Nanobody mutations against a YtkA-like domain-containing protein

The target is a YtkA-like domain-containing protein from Actinomycetota: MKRLVPLVAAVAALLSAGSAQAVPSGCWATVGLSSLPTGLEAGRPWLVTVRVLQHGRTPLADAKPEIRIRKAAGRVTVFRGRPTAAVGSYSFRVVFPAAGRWTFTVYDGFVPNCAAEHTFKPVMVAPADLAP

The starting binder is a nanobody, numbered sequentially along its chain: QVQLVETGGGLVQPGGSLRLSCAASGFTFSKSQHGWARQVPGKGLEWVSYIDANGKTYYQDSVKGRFTISRDNAKSTVYLQMNSLKPEDTAVYYCATMYPDSSSKKMKISWGQGTQVTVSS

Predicted starting complex, target first:
């Protein structure tokens, strides 16, 4: 039952207490991906929808999710999600600019004190000139 | 540093049961929230269940009443009891934990390596 939409009713206190010791209850968003970035080639877009749900159930309409990618110790590149007609779902167009092993994370964009980085397994990106 | 190791996956017939275990280390287990997500072949990653530090449990609608998450703080282990399994439960199941990262002071979610669950005759 997806009935609770308590958008952090004590939000002011949580925002000011960002150094809390324990993980706050109810302040956890999950992310779902419509696909994983497998079989990708450099320069070709990975089109993916990220679903951001409070407690894995309640769509977050005002999240500002990001996909962040980095190759080795290189620069982090940030892609911002755009809202879709499905509440809590955000579309992304992600391009890995070079071949190799990339890390990617999804920042869920929940409210500032609750937002988290979701770290996924590294992705192997093929050179564009090796496409069959 | 943070390590999450899932075990207990396998092949099971529809209607069967499996119990997944997730051994955790590298963070304060008792103060963290833990959960399970799954990647269905050809689909993305979806959240299945989680348990907070106080032991309160949450389930997605499709598994509610069939799956039970639990934790053993003494063994730093999270469990997922899966009953009445269906072919649509076939997926790689990942243990996940949300914890405060000591170096960045931000909340992070880390994922395990995954364990395959296949429900098929």
């Amino acid at each position: 039952m997806k009935r609770l939409v308590p958008l952090v009713a004590a939000v002011a206190a949580l925002l000011s207490a960002g150094s809390a010791q324990a993980v706050p209850s109810g302040c956890w968003a999950t992310v779902g991906l419509s696909s994983l970035p497998t079989g990708l080639e450099a320069g070709r877009p990975w089109l993916v929808t990220v679903r951001v749900l409070q407690h894995g159930r309640t769509p977050l309409a005002d999240a500002k999710p990001e996909i962040r990618i980095r190759k080795a110790a290189g620069r982090v590149t940030v892609f911002r999600g755009r809202p879709t007609a499905a509440v809590g779902s955000y579309s992304f167009r992600v391009v890995f600019p070079a071949a190799g092993r990339w890390t990617f994370t999804v920042y869920d964009g929940f409210v500032p004190n609750c937002a988290a980085e979701h770290t996924f397994k590294p992705v192997m990106v093929a050179p564009a000139d090796l496409a069959p | 540093q943070v390590q999450l190791v899932e075990t207990g996956g396998g092949l099971v017939q529809p209607g069967g049961s499996l119990r997944l275990s997730c051994a955790a280390s590298g963070f304060t287990f008792s103060k963290s929230q833990h959960g399970w997500a799954r990647q269905v072949p050809g689909k993305g990653l979806e959240w299945v269940s989680y348990i907070d530090a106080n032991g309160k449990t949450y389930y997605q609608d499709s598994v509610k009443g069939r799956f039970t998450i639990s934790r053993d703080n003494a063994k730093s282990t999270v469990y997922l009891q899966m009953n009445s399994l269906k072919p649509e439960d076939t997926a790689v199941y990942y243990c996940a934990t949300m914890y405060p990262d000591s170096s960045s002071k931000k909340m992070k979610i880390s994922w395990g390596q995954g364990t395959q669950v296949t429900v098929s005759s």

All structures and changes in binding described here are predictions, not measurements.

The first mutant carries K105G and I109V in CDR3, and it comes out ahead of the starting design in the prediction. The start has no reliably placed complex, but now binder V109 lies against target H118 and forms backbone hydrogen bonds with target E117 and T119, as neighbouring strands do. Binder G105 makes no lasting contact. Either mutation could be responsible, and both are kept in the parent, the best design so far on which each new mutant is built.

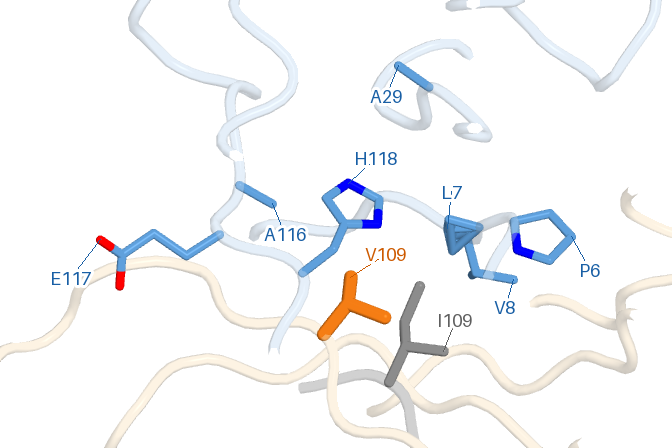
I109V is shown near target A116, E117 and H118, with the old side chain gray, the new one orange and the target blue. Each close-up shows one of several predicted models, with close polar atoms joined by dashes; the description keeps to bonds found in a majority of the models.

Adding Y58F in CDR2 with P100R and M107L in CDR3 puts the mutant ahead in the prediction. The pose shifts, and binder residue 58 moves from target W28 to H55. Binder L107 keeps methionine's contact with target A116 and backbone bond to E117, and also reaches V23, C27 and C114, a largely nonpolar patch that plausibly suits leucine. Binder R100 only grazes the target, while Q33 gains a hydrogen bond to the backbone of target P24. All three mutations carry forward.

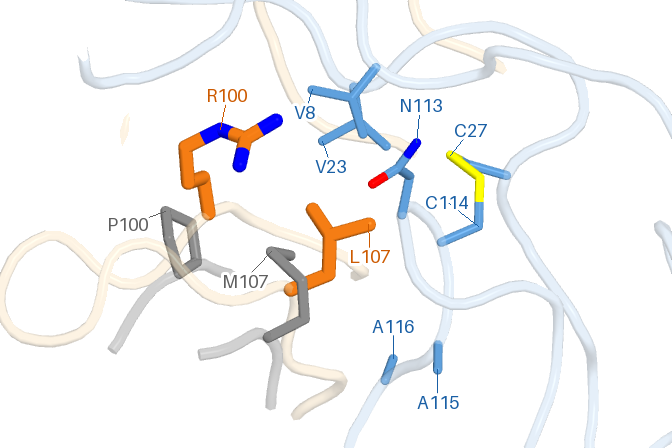
M107L and P100R are shown with target residues including V23, C27, C114 and A116.

The reversion F58Y comes out about level with the parent. Tyrosine gives up the contact with target H55, and in the shifted pose binder K31, Q33 and M98 lose interactions with target V23 and P24. The tie suggests that the preceding gain owes more to the CDR3 mutations than to F58, which nevertheless stays.

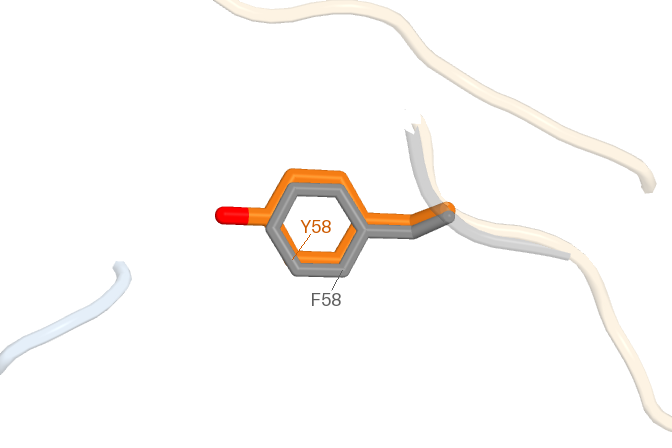
F58Y is shown with the old binder laid onto the new pose and no target residue close enough to draw.

With G35N, Y50D and A96S together, the design falls behind in the prediction. Binder Y50 rests against target W28 and H55, whereas aspartate offers only a hydrogen bond to H55. Target W28 gains contact with binder N35 but loses most of its contact with residue 96. Replacing an aromatic neighbour of this tryptophan with a charge may be the cost, though no mutation is isolated here.

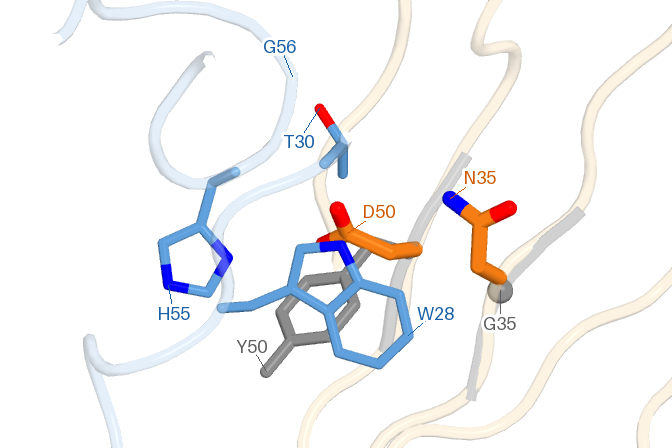
Y50D and G35N are shown with target W28, T30, H55 and G56.

H34R, in CDR1, leaves the prediction about where it was. Histidine and arginine both merely brush target W28, so the longer, charged side chain seems to find nothing useful. The parent keeps H34.

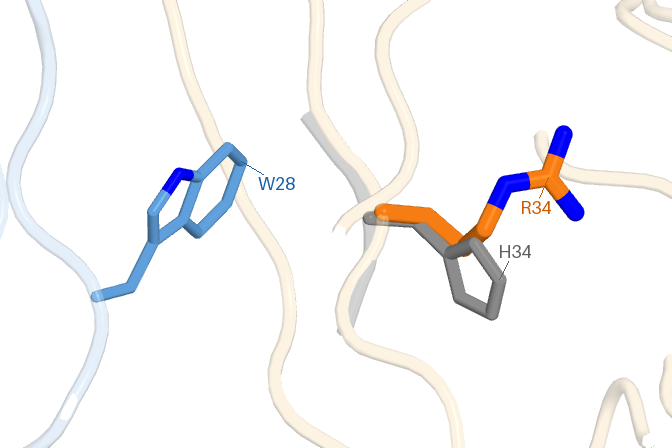
H34R is shown beside target W28.

Restoring isoleucine with V109I comes out behind in the prediction. The binder's backbone bonds to target E117 and T119 remain, and the larger side chain touches target W28 and A116 as well as H118. The added contact does not help, perhaps because the extra methyl group crowds the paired strands. This single mutation supports a role for valine in the first mutant's gain.

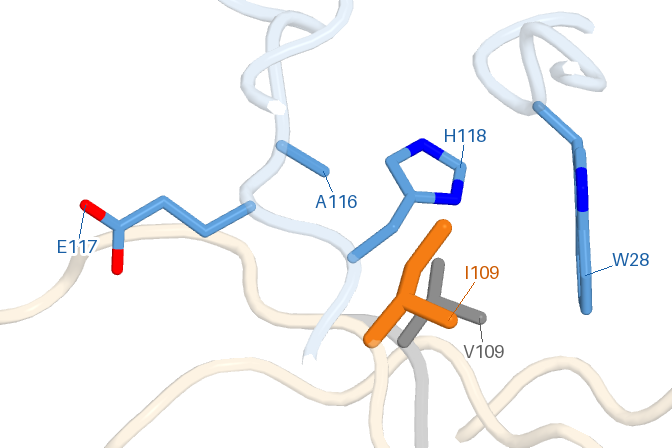
V109I is shown with target W28, A116, E117 and H118.

F58Q with K108Y draws about even with the parent, and neither is kept. Binder Q58 only skims target H55 and R57, where phenylalanine sat against H55. Meanwhile binder Y108 settles on target E117, which lysine hardly reached, and binder D52 meets target S25. These changes may cancel, or each may matter little.

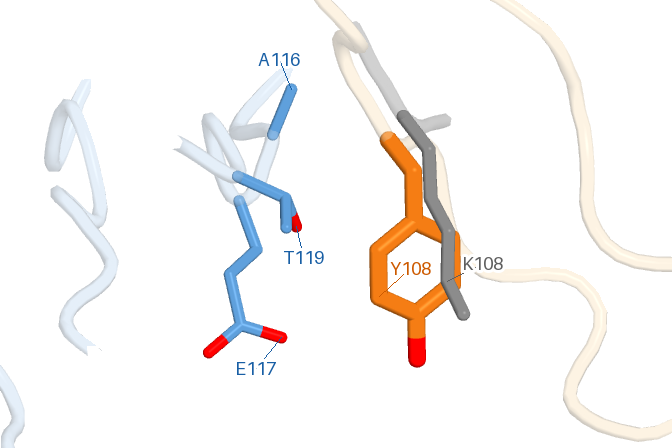
K108Y is shown with target A116, E117 and T119.

Q33Y, in CDR1, comes out ahead in the prediction. Glutamine lies against target V23 and W28 and hydrogen bonds to the backbone of V23 and P24. Tyrosine keeps that packing and bonds to the backbone of target P24 and G26. Its ring probably suits the nonpolar surface while its hydroxyl reaches the loop. As the pose adjusts, binder Y50 meets target T30 and binder L107 meets target P24. This mutant becomes the parent.

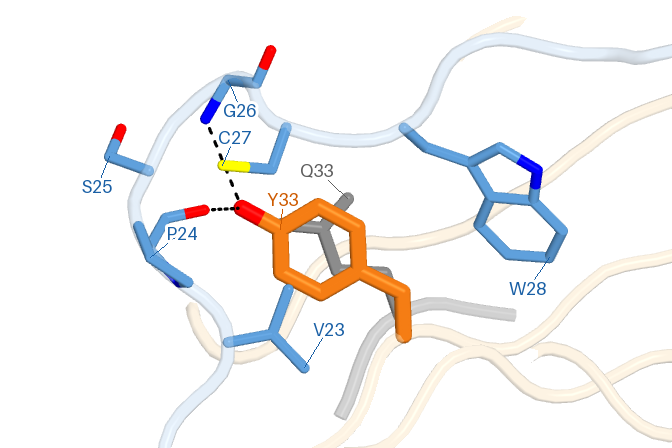
Q33Y is shown along the target stretch from V23 to W28.

Pairing K31R with F58Y makes little difference to the prediction. Binder R31 keeps lysine's backbone bond to target V23 and its contact with A22, losing only Q21. Binder Y58 lies on target H55 just as phenylalanine does. Both conservative exchanges appear tolerated, and the parent is unchanged.

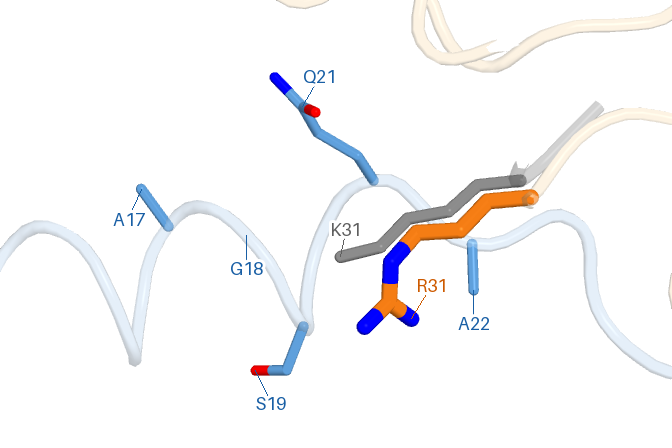
K31R is shown near target A17, G18, S19, Q21 and A22.

The mutant with Y33S and K108W ends up behind the parent. Binder S33 still touches target W28 but loses V23 and the bonds to P24 and G26. Binder W108 gains packing against target E117 and T119, yet the pose moves and the salt bridge from binder K106 to target E117 disappears. Serine is probably too short to do tyrosine's job, although the tryptophan may share the blame.

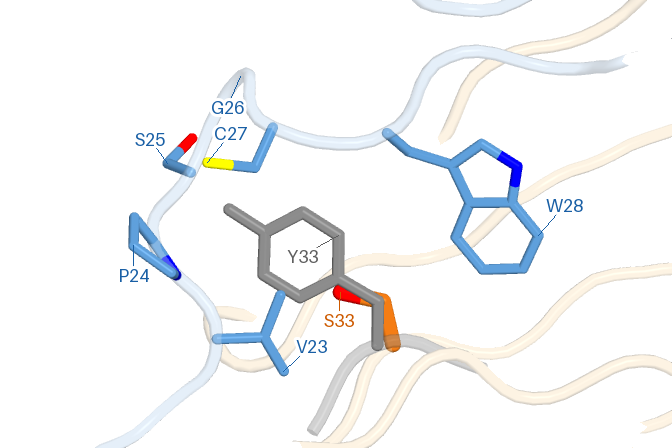
Y33S is shown with target residues V23 through W28.

Y33H combined with V109I comes out far behind in the prediction. Binder H33 retains target V23, W28 and the bond to P24, but not the bond to G26. Binder I109 again reaches target W28, and this time loses its backbone bond to T119. The salt bridge from binder K106 also breaks as the pose shifts. Isoleucine was already unfavourable alone, and disturbing the loop contact and strand pairing together may explain the larger drop.

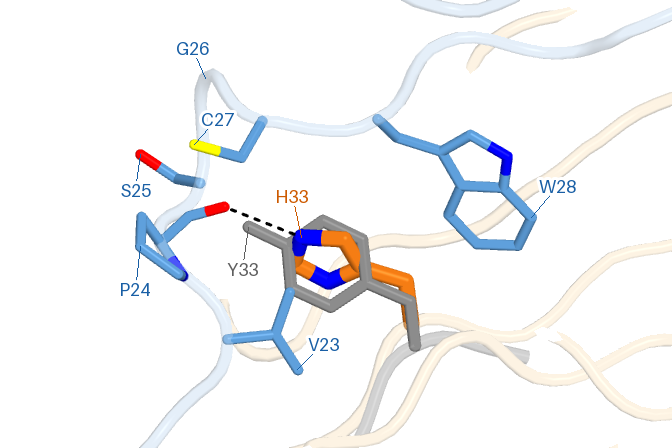
Y33H is shown with target residues including V23, P24, G26 and W28.

Y99M, in CDR3, sets the design behind the parent. Either side chain makes only glancing contact with target V23, so the contacts do not explain the loss. The tyrosine might help shape the binder's own loop.

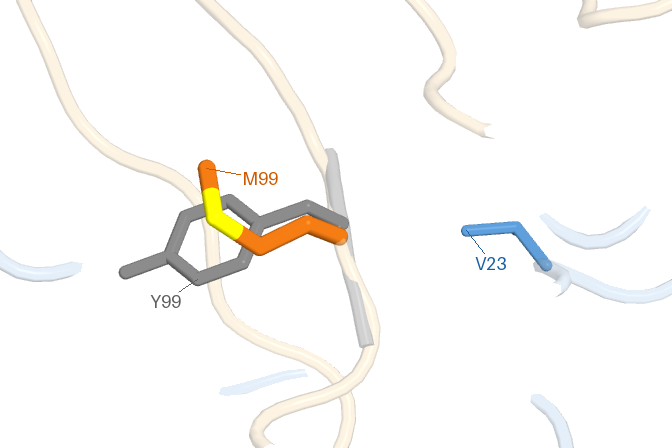
Y99M is shown beside target V23.

When K31R and F58Y are joined by M98S, the mutant comes out behind in the prediction. Binder M98 packs against target V23 and W28, which serine scarcely reaches. In the altered pose binder R31 gains contact with target A20, but binder Y58 leaves target H55 and binder Y33 loses its bond to target G26. Since K31R and F58Y together were neutral on this parent, the loss points to M98S and its missing nonpolar bulk.

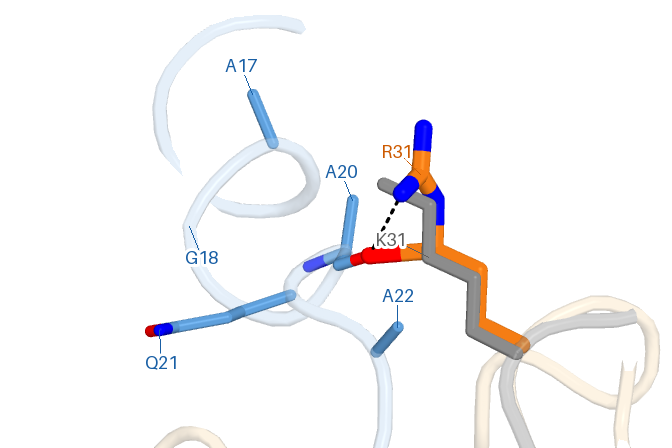
K31R is shown near target A17, G18, A20, Q21 and A22.

K31N, Y50M and Y99F together roughly tie with the parent and are not carried forward. Binder N31 loses the backbone bond to target V23, binder M50 holds target W28 but not T30 or H55, and binder F99 remains peripheral. Binder Y33 also loses its bonds to target P24 and G26. The tie suggests that these hydrogen bonds are dispensable and that a nonpolar side chain at binder position 50 can suffice.

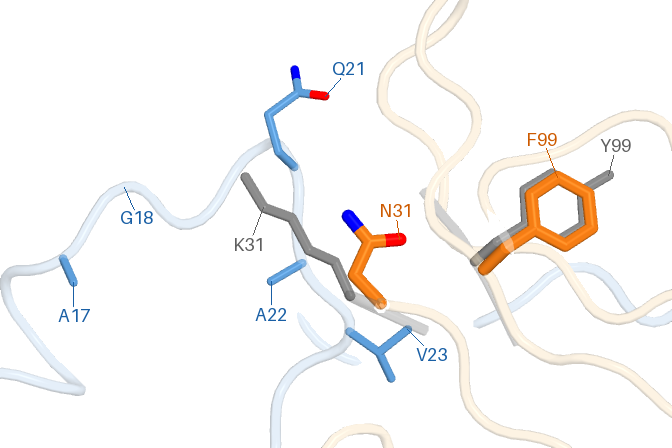
K31N and Y99F are shown with target residues including Q21, A22 and V23.

The prediction places M98V with R100Y behind the parent. Binder V98 still touches target V23 and W28. Binder Y100 spreads over target A22, V23 and P24, replacing arginine's contact with Q21 and hydrogen bond to the A22 backbone. The shifted binder gains contacts around target H118 to K121, while its Y33 loses the loop bonds and its Y50 leaves target T30. The contacts do not single out either mutation.

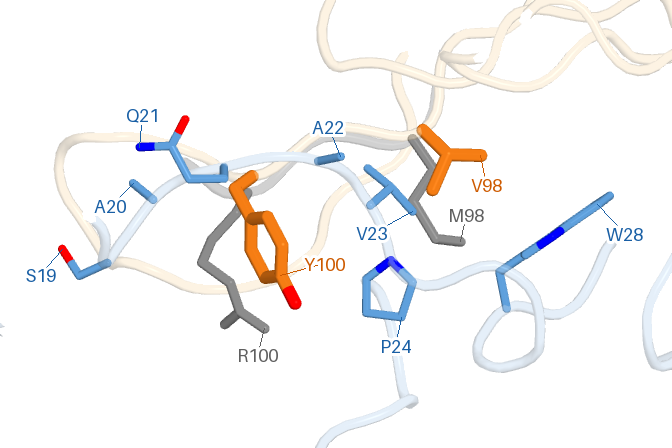
R100Y and M98V are shown with target residues including Q21, A22, V23, P24 and W28.

A96N with K106H, both in CDR3, comes out ahead in the prediction. Locally both give something up: binder N96 loses alanine's contact with target W28, and binder H106 only brushes target E117, where lysine formed a salt bridge. The pose shifts, however, bringing binder L45 onto target L36, binder F58 onto target W28 and binder L107 onto target A115. This nonpolar packing may outweigh the losses, which include the hydrogen bonds from binder K31 and Y33 to the target loop. Both mutations enter the parent, their separate effects unknown.

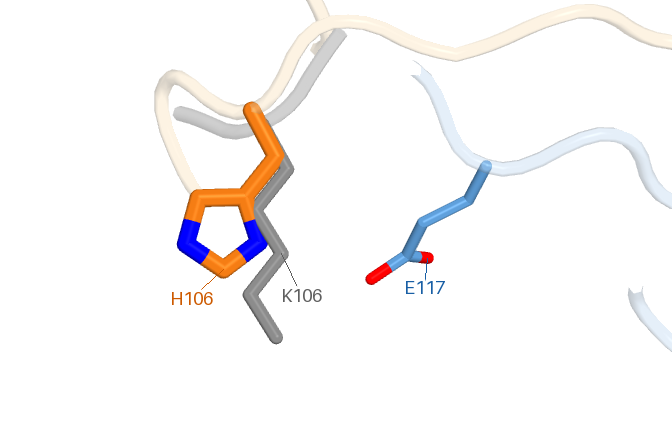
K106H is shown beside target E117.

S32I plus Y50F lands behind this new parent. Binder F50 keeps tyrosine's contacts with target W28 and T30, and binder I32 grazes W28 where serine had no stable contact. Elsewhere, binder Y33 and M98 come away from target V23 and binder L45 leaves target L36, so the cost may be indirect.

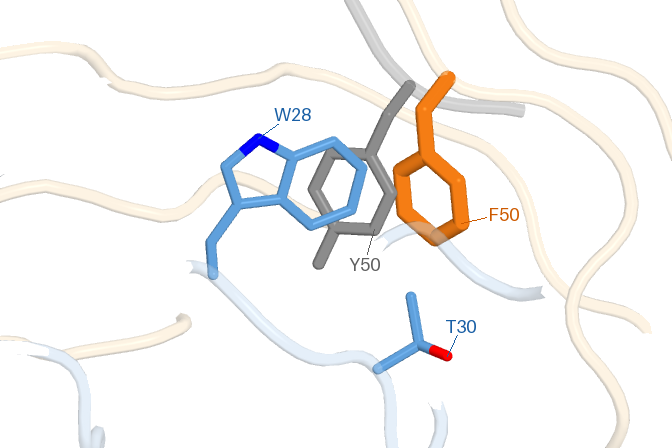
Y50F is shown with target W28 and T30.

Y33I with K108L comes out behind in the prediction. Binder I33 keeps contact with target V23 and W28, and binder L108 rests on target E117, which lysine hardly touched. Binder K31 regains its backbone bond to target V23, but binder W111 loses its hydrogen bonds to target H118 and T119. Looser strand pairing may be the reason, though it cannot be assigned to one mutation.

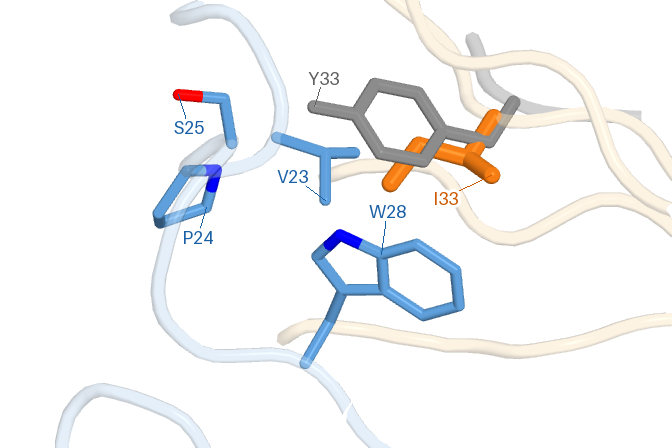
Y33I is shown with target V23, P24, S25 and W28.

The best design comes out far ahead of the start in the prediction, has a confidently modelled interface, and carries Q33Y, Y58F, A96N, P100R, K105G, K106H, M107L and I109V: QVQLVETGGGLVQPGGSLRLSCAASGFTFSKSYHGWARQVPGKGLEWVSYIDANGKTFYQDSVKGRFTISRDNAKSTVYLQMNSLKPEDTAVYYCNTMYRDSSSGHLKVSWGQGTQVTVSS

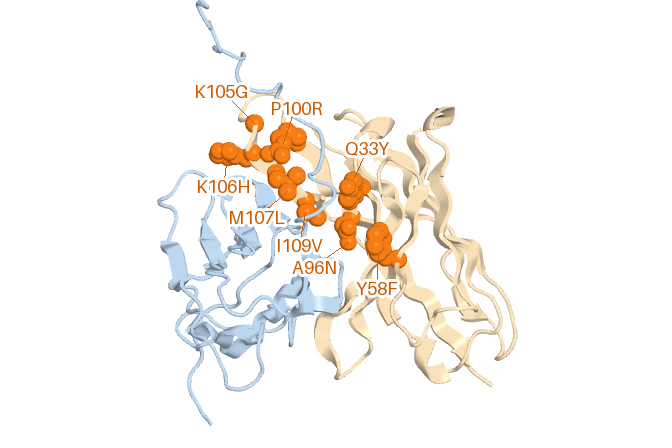
The whole final complex is shown with the target pale blue, the binder pale orange and the side chains that differ from the start as orange spheres.

The predictions favour a binder that pairs with the target strand at E117 and T119, through the backbones of binder L107, V109 and W111. Leucine at 107 also covers target V23, P24, A115 and A116, valine at 109 fits against target H118, and tryptophan at 111 lies on target H118 and F120. The framework extends this surface, with binder L45 against target L33, L36 and F120, binder W47 against target T30 and G56, and binder D61 in a salt bridge with target R57.

They also favour aromatic or sizeable nonpolar side chains around target V23 and W28. Binder Y33 and M98 touch both, while binder Y50 and F58 add to the packing on W28. Tyrosine over glutamine at 33 and valine over isoleucine at 109 are the clearest interface preferences, since single mutations support each. Binder positions 31, 34 and 58 tolerate some change, at least in earlier parents.

On the binder, the predictions argue against isoleucine at 109, serine at 98 and methionine at 99. With less certainty, because other mutations came along, they argue against replacing Y33 with something smaller or putting aspartate at 50. Bulky residues at 108 add contact, but no mutant carrying one comes out ahead. Keeping the nonpolar packing and strand pairing together appears to matter more than preserving the loop hydrogen bonds or the salt bridge to target E117.